Biochemist: What is the target, and where does the binder sit?

Structural biologist: It is an AB hydrolase-1 domain-containing protein from the Dikarya fungi. The site is a broad surface of helices and loops, rich in aliphatic and aromatic side chains, with charged residues among them.

Biochemist: The target's sequence is: MSAQAVRNRSTSSTQRLLSTSSRTHHTFRLSDGRTLGFAEFGKQDGKPVFYFHGYPSCRLEAKPIHEIAQKCGVRLIALDRPGFGLSTFKPGYQILDWPTDVMEFSQAHKIPQFSVFGLSGGGPFALACAYALPKRTVTSVGLFATAPHWAAGTKHVEYYRRVFKVWADYSPSTLRGALYMLYLSIRWVVLSSPVSRRLNKWLEAERKKEEAEGGEPKPKTMSLEELVDTVLDEPFRQGADAAVHEMNLLTSKDWGFDLEKVQYDGIQMWHGKKDANAPIQMIRYMAERIRGSELHEFEDETHYTMYKHFETALRKLVE

The starting design, a 65-residue minibinder, is: LDFSPGIIKIMAEFADDGNDGVVLLLYIFFKVFEPPPLYMDFFLRGVNDVDDDDVRRVDDVIRRL

This is the structural model for those sequences.
Amino acid sequence: MSAQAVRNRSTSSTQRLLSTSSRTHHTFRLSDGRTLGFAEFGKQDGKPVFYFHGYPSCRLEAKPIHEIAQKCGVRLIALDRPGFGLSTFKPGYQILDWPTDVMEFSQAHKIPQFSVFGLSGGGPFALACAYALPKRTVTSVGLFATAPHWAAGTKHVEYYRRVFKVWADYSPSTLRGALYMLYLSIRWVVLSSPVSRRLNKWLEAERKKEEAEGGEPKPKTMSLEELVDTVLDEPFRQGADAAVHEMNLLTSKDWGFDLEKVQYDGIQMWHGKKDANAPIQMIRYMAERIRGSELHEFEDETHYTMYKHFETALRKLVE
Amino acid sequence: LDFSPGIIKIMAEFADDGNDGVVLLLYIFFKVFEPPPLYMDFFLRGVNDVDDDDVRRVDDVIRRL
Repeated sequence: MSAQAVRNRSTSSTQRLLSTSSRTHHTFRLSDGRTLGFAEFGKQDGKPVFYFHGYPSCRLEAKPIHEIAQKCGVRLIALDRPGFGLSTFKPGYQILDWPTDVMEFSQAHKIPQFSVFGLSGGGPFALACAYALPKRTVTSVGLFATAPHWAAGTKHVEYYRRVFKVWADYSPSTLRGALYMLYLSIRWVVLSSPVSRRLNKWLEAERKKEEAEGGEPKPKTMSLEELVDTVLDEPFRQGADAAVHEMNLLTSKDWGFDLEKVQYDGIQMWHGKKDANAPIQMIRYMAERIRGSELHEFEDETHYTMYKHFETALRKLVE
Repeated sequence: LDFSPGIIKIMAEFADDGNDGVVLLLYIFFKVFEPPPLYMDFFLRGVNDVDDDDVRRVDDVIRRL
């Protein structure tokens, strides 16, 4: 029995125990010994697009866009950032370390060219790839409802976010405890019988309304438990260390590079003018400094209502 | 309020039932944890019947608390 056959049998046994959703629970061993978790969606032989999740989130965030990605001819590869989902936490990790991990992944998987697409908190990491990676390697860059650069000033930043910034800077250990307790509290309340029953009843009513309007029945039927798993439990799988760390990274005035030094031309940005989470004024600050960027503003969209423009954005990204 | 129509509708239903604590917790969840909009689209897709009264009821709860 060859050494390859022995390793394959051992890996197969472990993957069967872990693989109730095998396309969504992949891991890759980085050269420094860390694990990088990832999920694949869309068209398996499509144009490769790396999807960078928001904050605090994980690779499973991209699951709802599987059909959109298929329609667009996109091979969507959603990566877990360090400490979220299946990716090993790395203390001291910087935004500018991410392109190195992405490049190592792409080379190991024989993906010589790819697009990058960052949603919300993933935006700065997509921008870091545009800054640090060869232009011939990165075929397009998209920032969708991106987290803003705080060098724009805090005038438009909501008060509680400024409080969280100071907290993350000066007492990260207590913030870690608070964020984890908040996660458990939300989970406990949402899954409590009175609340979960009402939410499930509402979900079923909305499904029936959609079917009655002539929509095809869809297995969109992520149960409430599945939603909690993908939005809450998987992101906090390793505790709250990554959430504290990235709160510090994303609220910093320093991402490790100047916006003006991003030489990638044609970065696409999509943003709602009513987004209170990432104020449009701060996004305009970014677009003014990223030469050749194209900012698509949406008059009536919020951070959350931007979802309806996702297909158009993905088509633009890969055209 | 800067949430999708479905999020506002759910909050308004809990506000109507007098469950102000649930409304507040969901508000904090969406403001602090910023759950993925794409999951909310998939989860709450097609909800377009939020009216000004729904928005006002949720906003009233938030301002009280």

What kind of evidence do we have?

Structural biologist: All the structures, and every verdict on whether a mutation strengthens, weakens or maintains binding, are computed rather than measured. Each candidate is built on the best design so far, the incumbent, and compared with it.

Biochemist: What happens with F3L and L44N?

Structural biologist: The pair is predicted to be beneficial, and both mutations are carried forward. Leu3, in the binder's opening loop, rests against target Tyr304 as Phe3 did. In the binder's third helix, Leu44 lay against target Trp202, whereas Asn44 hydrogen-bonds to target Tyr307. Binder Met40 also gains contact with both tyrosines. The new polar bond may help, but neither mutation is tested alone.

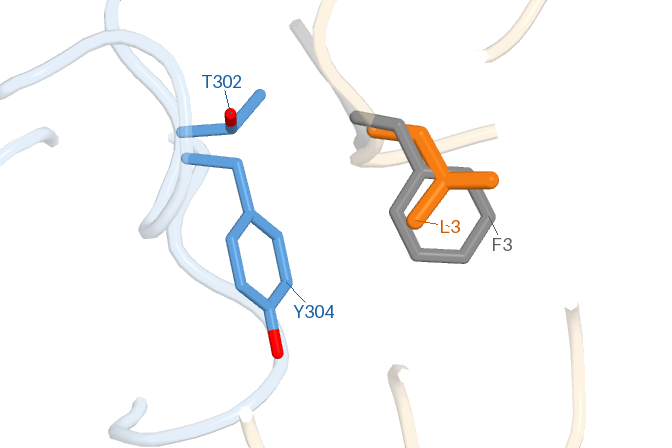
F3L beside target Thr302 and Tyr304, with the old side chain gray, the new one orange and target residues blue. Here and below, any dashes link polar atoms that lie close in one sampled model; some don't hold up in repeat predictions, and the text doesn't count them.

Biochemist: And P35I with P36H?

Structural biologist: That candidate scores below the incumbent. In the loop before the binder's third helix, Ile35 settles against target Val231, while His36 leaves target Glu61 and Val231 for Leu119. Binder Leu3 and Phe30 lose their packing against target Tyr304. Prolines restrict the backbone, so one or both may hold this loop in a useful shape.

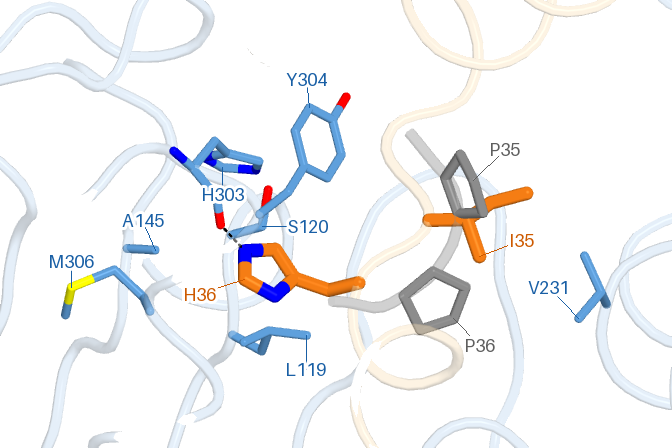
P35I and P36H near target Leu119, Val231 and Tyr304.

Biochemist: How about N19D and D41R?

Structural biologist: They are predicted to be neutral, so the incumbent stays. Binder loop residue Asn19 had no stable partner, and Asp19 only brushes target Arg198. On the third helix, Arg41 keeps the aspartate's contact with target Tyr307 and adds a salt bridge to target Glu210, without evident benefit.

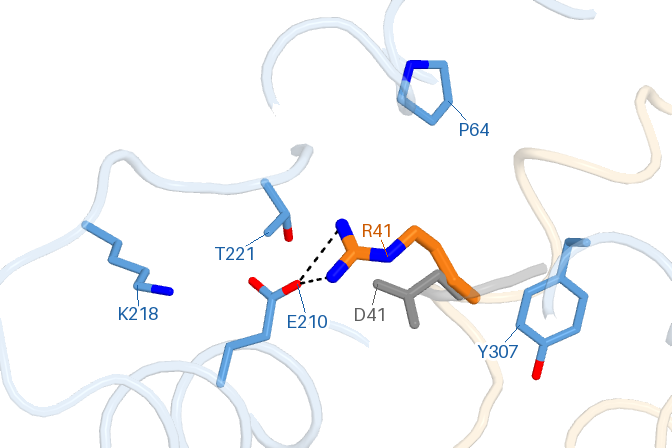
D41R with target Glu210, Lys218 and Tyr307.

Biochemist: What does D41R do alone?

Structural biologist: It scores level with the incumbent and is not kept. Binder Arg41 still meets target Tyr307, but now hydrogen-bonds to the backbone of target Pro64. Its changing partners suggest a flexible side chain with no strongly preferred place.

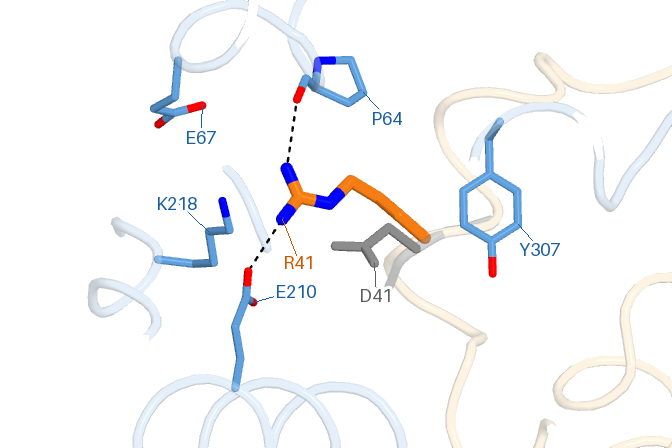
D41R with target Pro64 and Tyr307.

Biochemist: And if E34P accompanies D41R?

Structural biologist: The result is a poorer predicted binder. Glu34, in the binder's loop, formed a salt bridge with target Arg161 and touched Asn277; Pro34 gives these up and leans on target Tyr304. Binder Arg41 again pairs with target Glu210. Since D41R alone is neutral, suspicion falls on the proline.

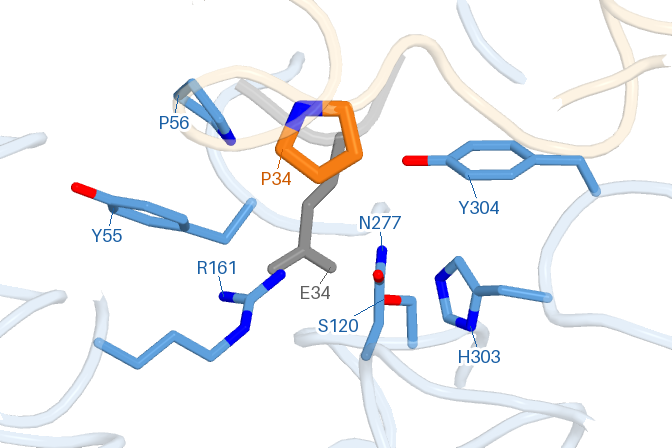
E34P among target Arg161, Asn277 and Tyr304.

Biochemist: What about F29D with K31R?

Structural biologist: This scores far below the incumbent. The binder cannot be placed reliably, so only the old contacts offer clues. On its second helix, Phe29 lay against target Ile186 and Leu232, while Lys31 formed a salt bridge with target Glu158 and backbone hydrogen bonds to Tyr160 and Arg161. Burying aspartate in a greasy patch is probably costly, though the bulkier arginine could also contribute.

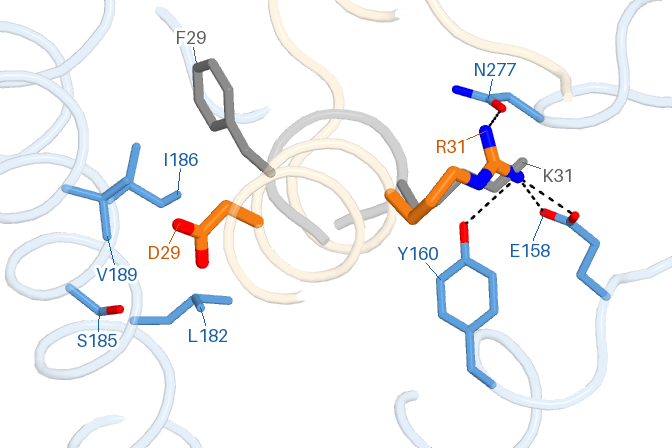
F29D and K31R near target Glu158, Tyr160 and Ile186.

Biochemist: How does E34P fare by itself?

Structural biologist: It is predicted to be deleterious. Binder position 34 again trades its salt bridge with target Arg161 for contact with Tyr304, and binder Leu3 and Phe14 lose contacts elsewhere. Proline both removes the charge and constrains the backbone, and either could explain the decline.

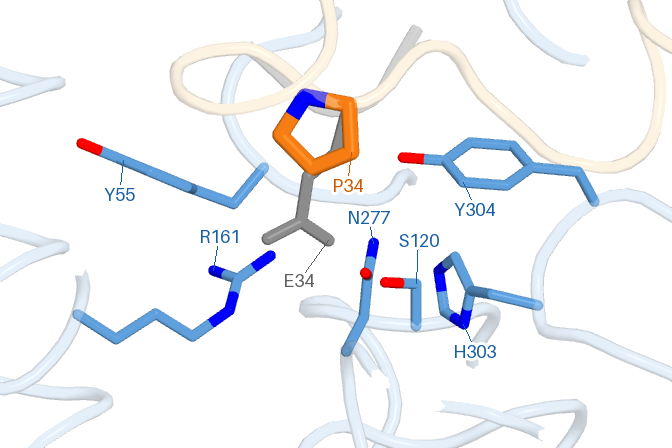
E34P beside target Arg161, Asn277 and Tyr304.

Biochemist: What comes of F33L and F42Y?

Structural biologist: They give a better predicted binder, which becomes the incumbent. Leu33, on the second helix, stays in the target's hydrophobic pocket of Pro56, Leu182, Tyr183, Ile186 and Phe236, though it no longer reaches Leu179 or Leu232. Tyr42, on the third helix, retains target Pro64 and Met222 and adds Leu203, Glu206 and Thr221. A hydroxyl may suit that partly polar neighborhood, but the credit belongs to the pair.

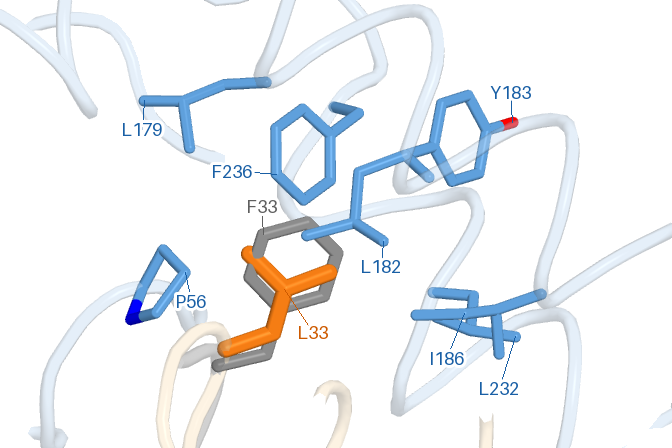
F33L among target Pro56, Leu182, Tyr183, Ile186 and Phe236.

Biochemist: And K31D with Y39F?

Structural biologist: Together they are predicted to be very harmful, and no trustworthy arrangement of the complex emerges. K31D puts a negative charge where the binder's lysine paired with target Glu158, so repulsion is plausible. Y39F, on the third helix, removes the hydroxyl of a tyrosine that hydrogen-bonded to target Thr230 and the backbone of Leu60. Both changes may matter.

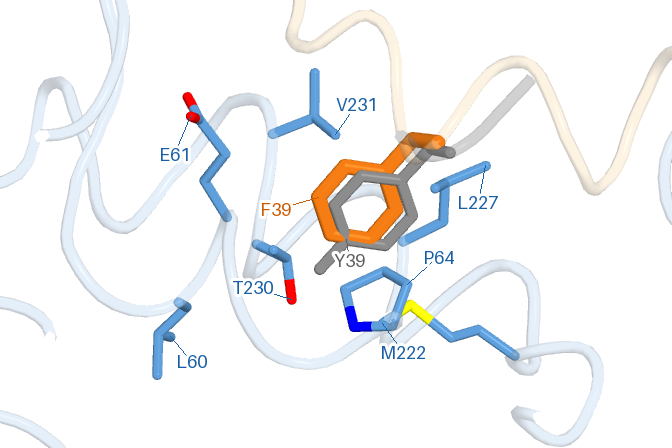
Y39F with target Leu60, Glu61 and Thr230.

Biochemist: What if Y39F comes with F30W instead?

Structural biologist: That scores below the incumbent. Binder Phe39 keeps the ring's contacts, including target Met222, Leu227 and Val231, but lacks the hydrogen bonds. Trp30, on the second helix, still touches target Tyr304 but loses the backbone hydrogen bond Phe30 made to it. Aromatic contact alone seems insufficient, although the two effects cannot be separated.

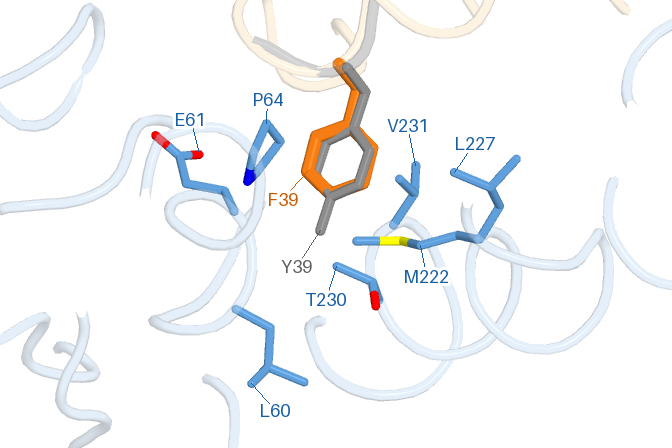
Y39F with target Leu60, Met222, Leu227 and Thr230.

Biochemist: How do L25I and V32M do?

Structural biologist: They make a much poorer predicted binder. Both lie on the second helix. Ile25 preserves the leucine's contacts with target Ile186 and Val189. Val32 nestled against target Tyr160, Phe164 and Leu182, whereas Met32 keeps only Tyr160. Methionine may be too long for that recess, though beta-branched isoleucine could also strain the helix.

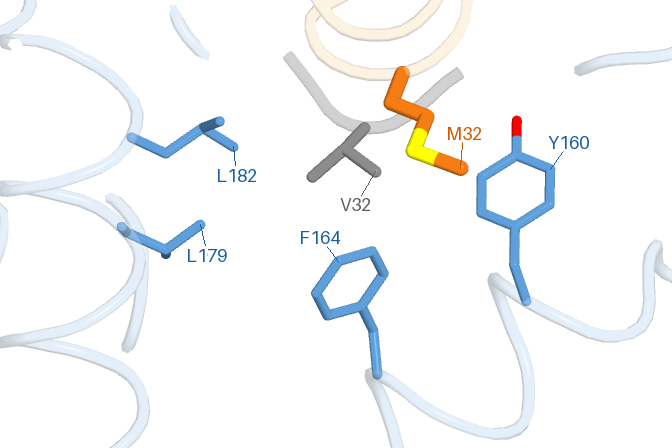
V32M near target Tyr160, Phe164 and Leu182.

Biochemist: What about M40I?

Structural biologist: It is predicted to be harmful. Met40, on the binder's third helix, lay against target Tyr304 and Tyr307, while Ile40 merely grazes Tyr304. Flexible methionine fits well against aromatic rings, and the shorter, branched isoleucine probably lacks the reach.

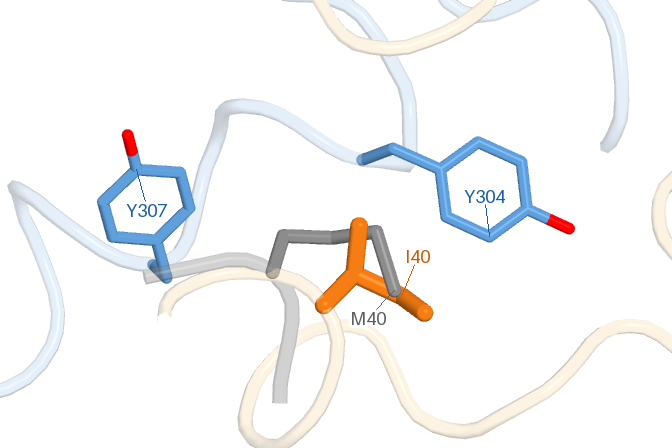
M40I beside target Tyr304 and Tyr307.

Biochemist: And D2G with V22F?

Structural biologist: This candidate falls far below the incumbent. Binder Asp2 touched target Ala276 and made a backbone hydrogen bond to Thr302; Gly2 only skims the surface. On the second helix, Phe22 keeps the valine's contact with target Val189 but loses Val195, and binder Lys31, Val32 and Leu33 each shed an interaction. A looser opening loop, a helix displaced by the large ring, or both could be responsible.

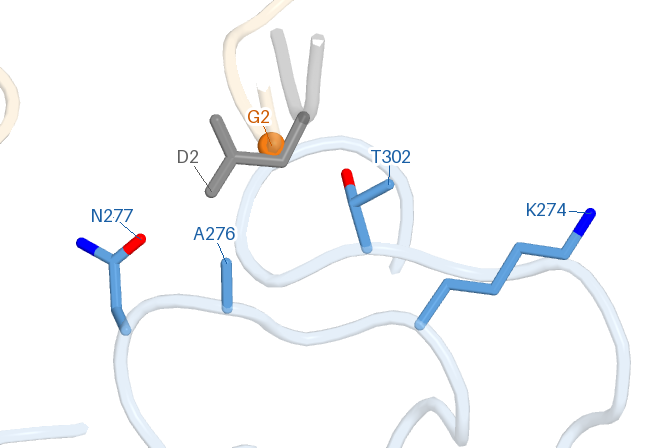
D2G near target Ala276, Asn277 and Thr302.

Biochemist: What does N19D do alone?

Structural biologist: It is predicted to be harmless, but is not adopted. Where binder Asn19 had no steady contact, Asp19 forms a salt bridge with target Arg198. Such a pairing may scarcely repay the cost of drawing its charges away from water.

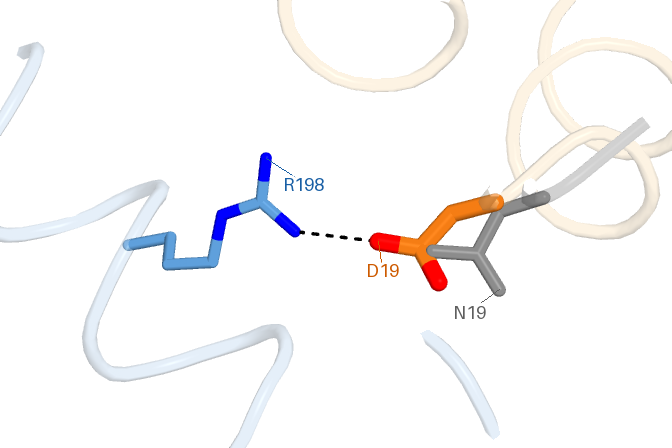
N19D beside target Arg198.

Biochemist: How about I10L?

Structural biologist: It scores about the same as the incumbent, so Ile10 stays. On the binder's first helix, Leu10 keeps contact with target Trp202 and adds Leu199. This patch seems to accept either isomer.

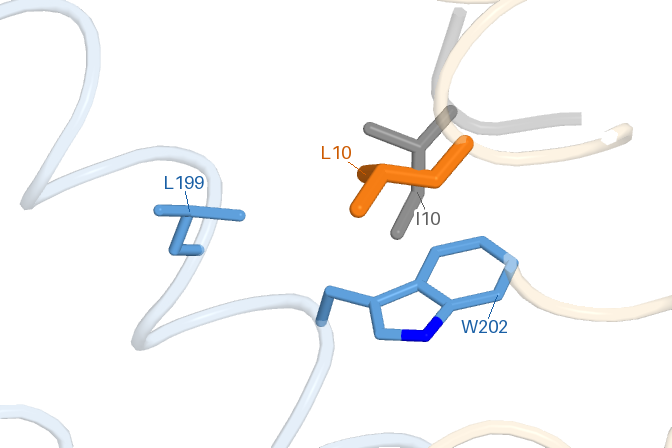
I10L with target Leu199 and Trp202.

Biochemist: And F14W?

Structural biologist: That mutation is predicted to be neutral and is left out. Also on the first helix, Trp14 retains the phenylalanine's contacts with target Val195 and Arg198 and extends to Leu199, while binder Leu3 loses target Tyr304. The smaller ring apparently suffices.

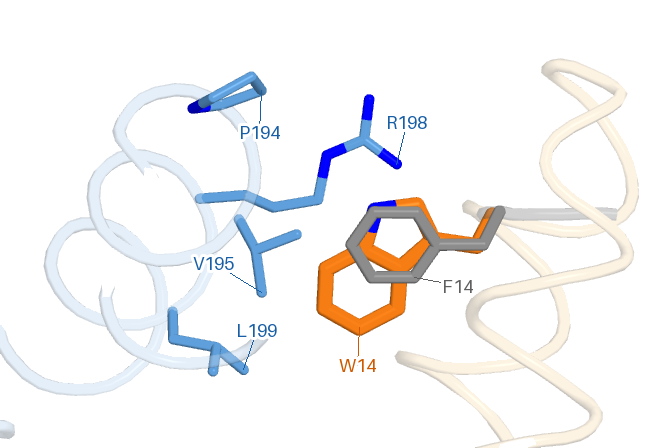
F14W near target Val195, Arg198 and Leu199.

Biochemist: What happens with N44D?

Structural biologist: It is predicted to be helpful and is carried forward. Binder Asp44 keeps the asparagine's hydrogen bond to target Tyr307 and also rests against that residue. A carboxylate may accept the tyrosine's hydrogen bond more strongly, but so small a change in contacts does not settle the reason.

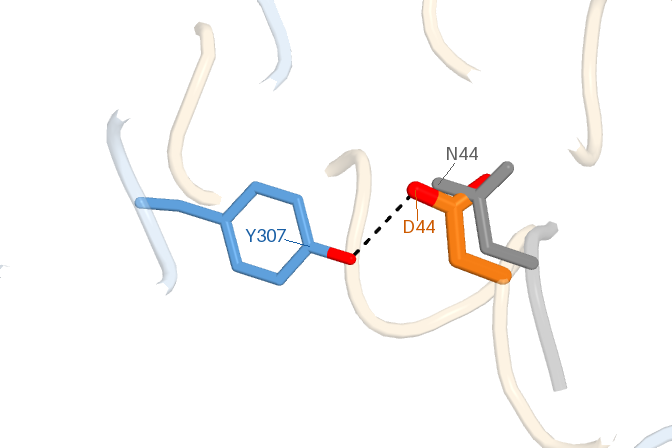
N44D beside target Tyr307.

Biochemist: Which design is best overall?

Structural biologist: The one carrying F3L, F33L, F42Y and L44D, with position 44 reached through asparagine. It scores far above the starting design, and its interface is predicted with confidence. Its sequence is: LDLSPGIIKIMAEFADDGNDGVVLLLYIFFKVLEPPPLYMDYFDRGVNDVDDDDVRRVDDVIRRL

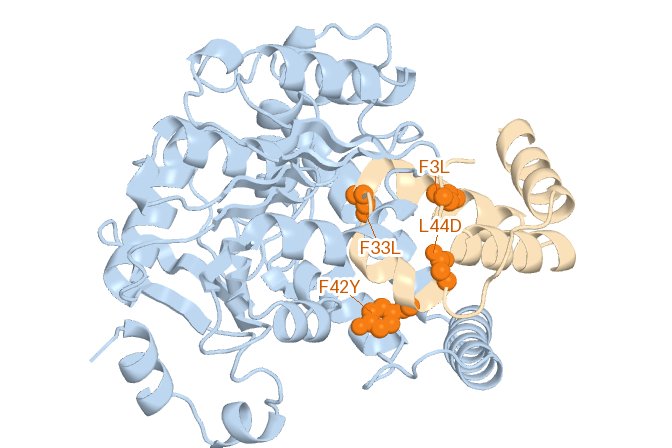
The whole final complex, with the target pale blue, the binder pale orange and side chains that differ from the start as orange spheres.

Biochemist: So what does this target want from a binder?

Structural biologist: The predictions favor a hydrophobic interface carried by the binder's second and third helices. On the second, Leu25, Phe29, compact Val32 and Leu33 cover the patch around target Leu182 and Ile186. On the third, Leu38, Tyr39 and Tyr42 supply broad contact, while flexible Met40 and a small hydrogen-bond acceptor, Asp44, engage target Tyr307. Polar anchors complete the fit: binder Lys31 opposite target Glu158, binder Glu34 opposite target Arg161, the Tyr39 hydroxyl, and backbone hydrogen bonds from binder Asp2 and Phe30.

The predictions disfavor proline at binder position 34 and isoleucine at 40. Less certainly, because the mutations come in pairs, they argue against acidic residues at 29 or 31, larger side chains at 22, 30 or 32, glycine at 2, phenylalanine at 39, and replacing the prolines at 35 and 36. Similar hydrophobic residues at 10 and 14 are tolerated, and extra salt bridges from 19 or 41 bring no predicted gain.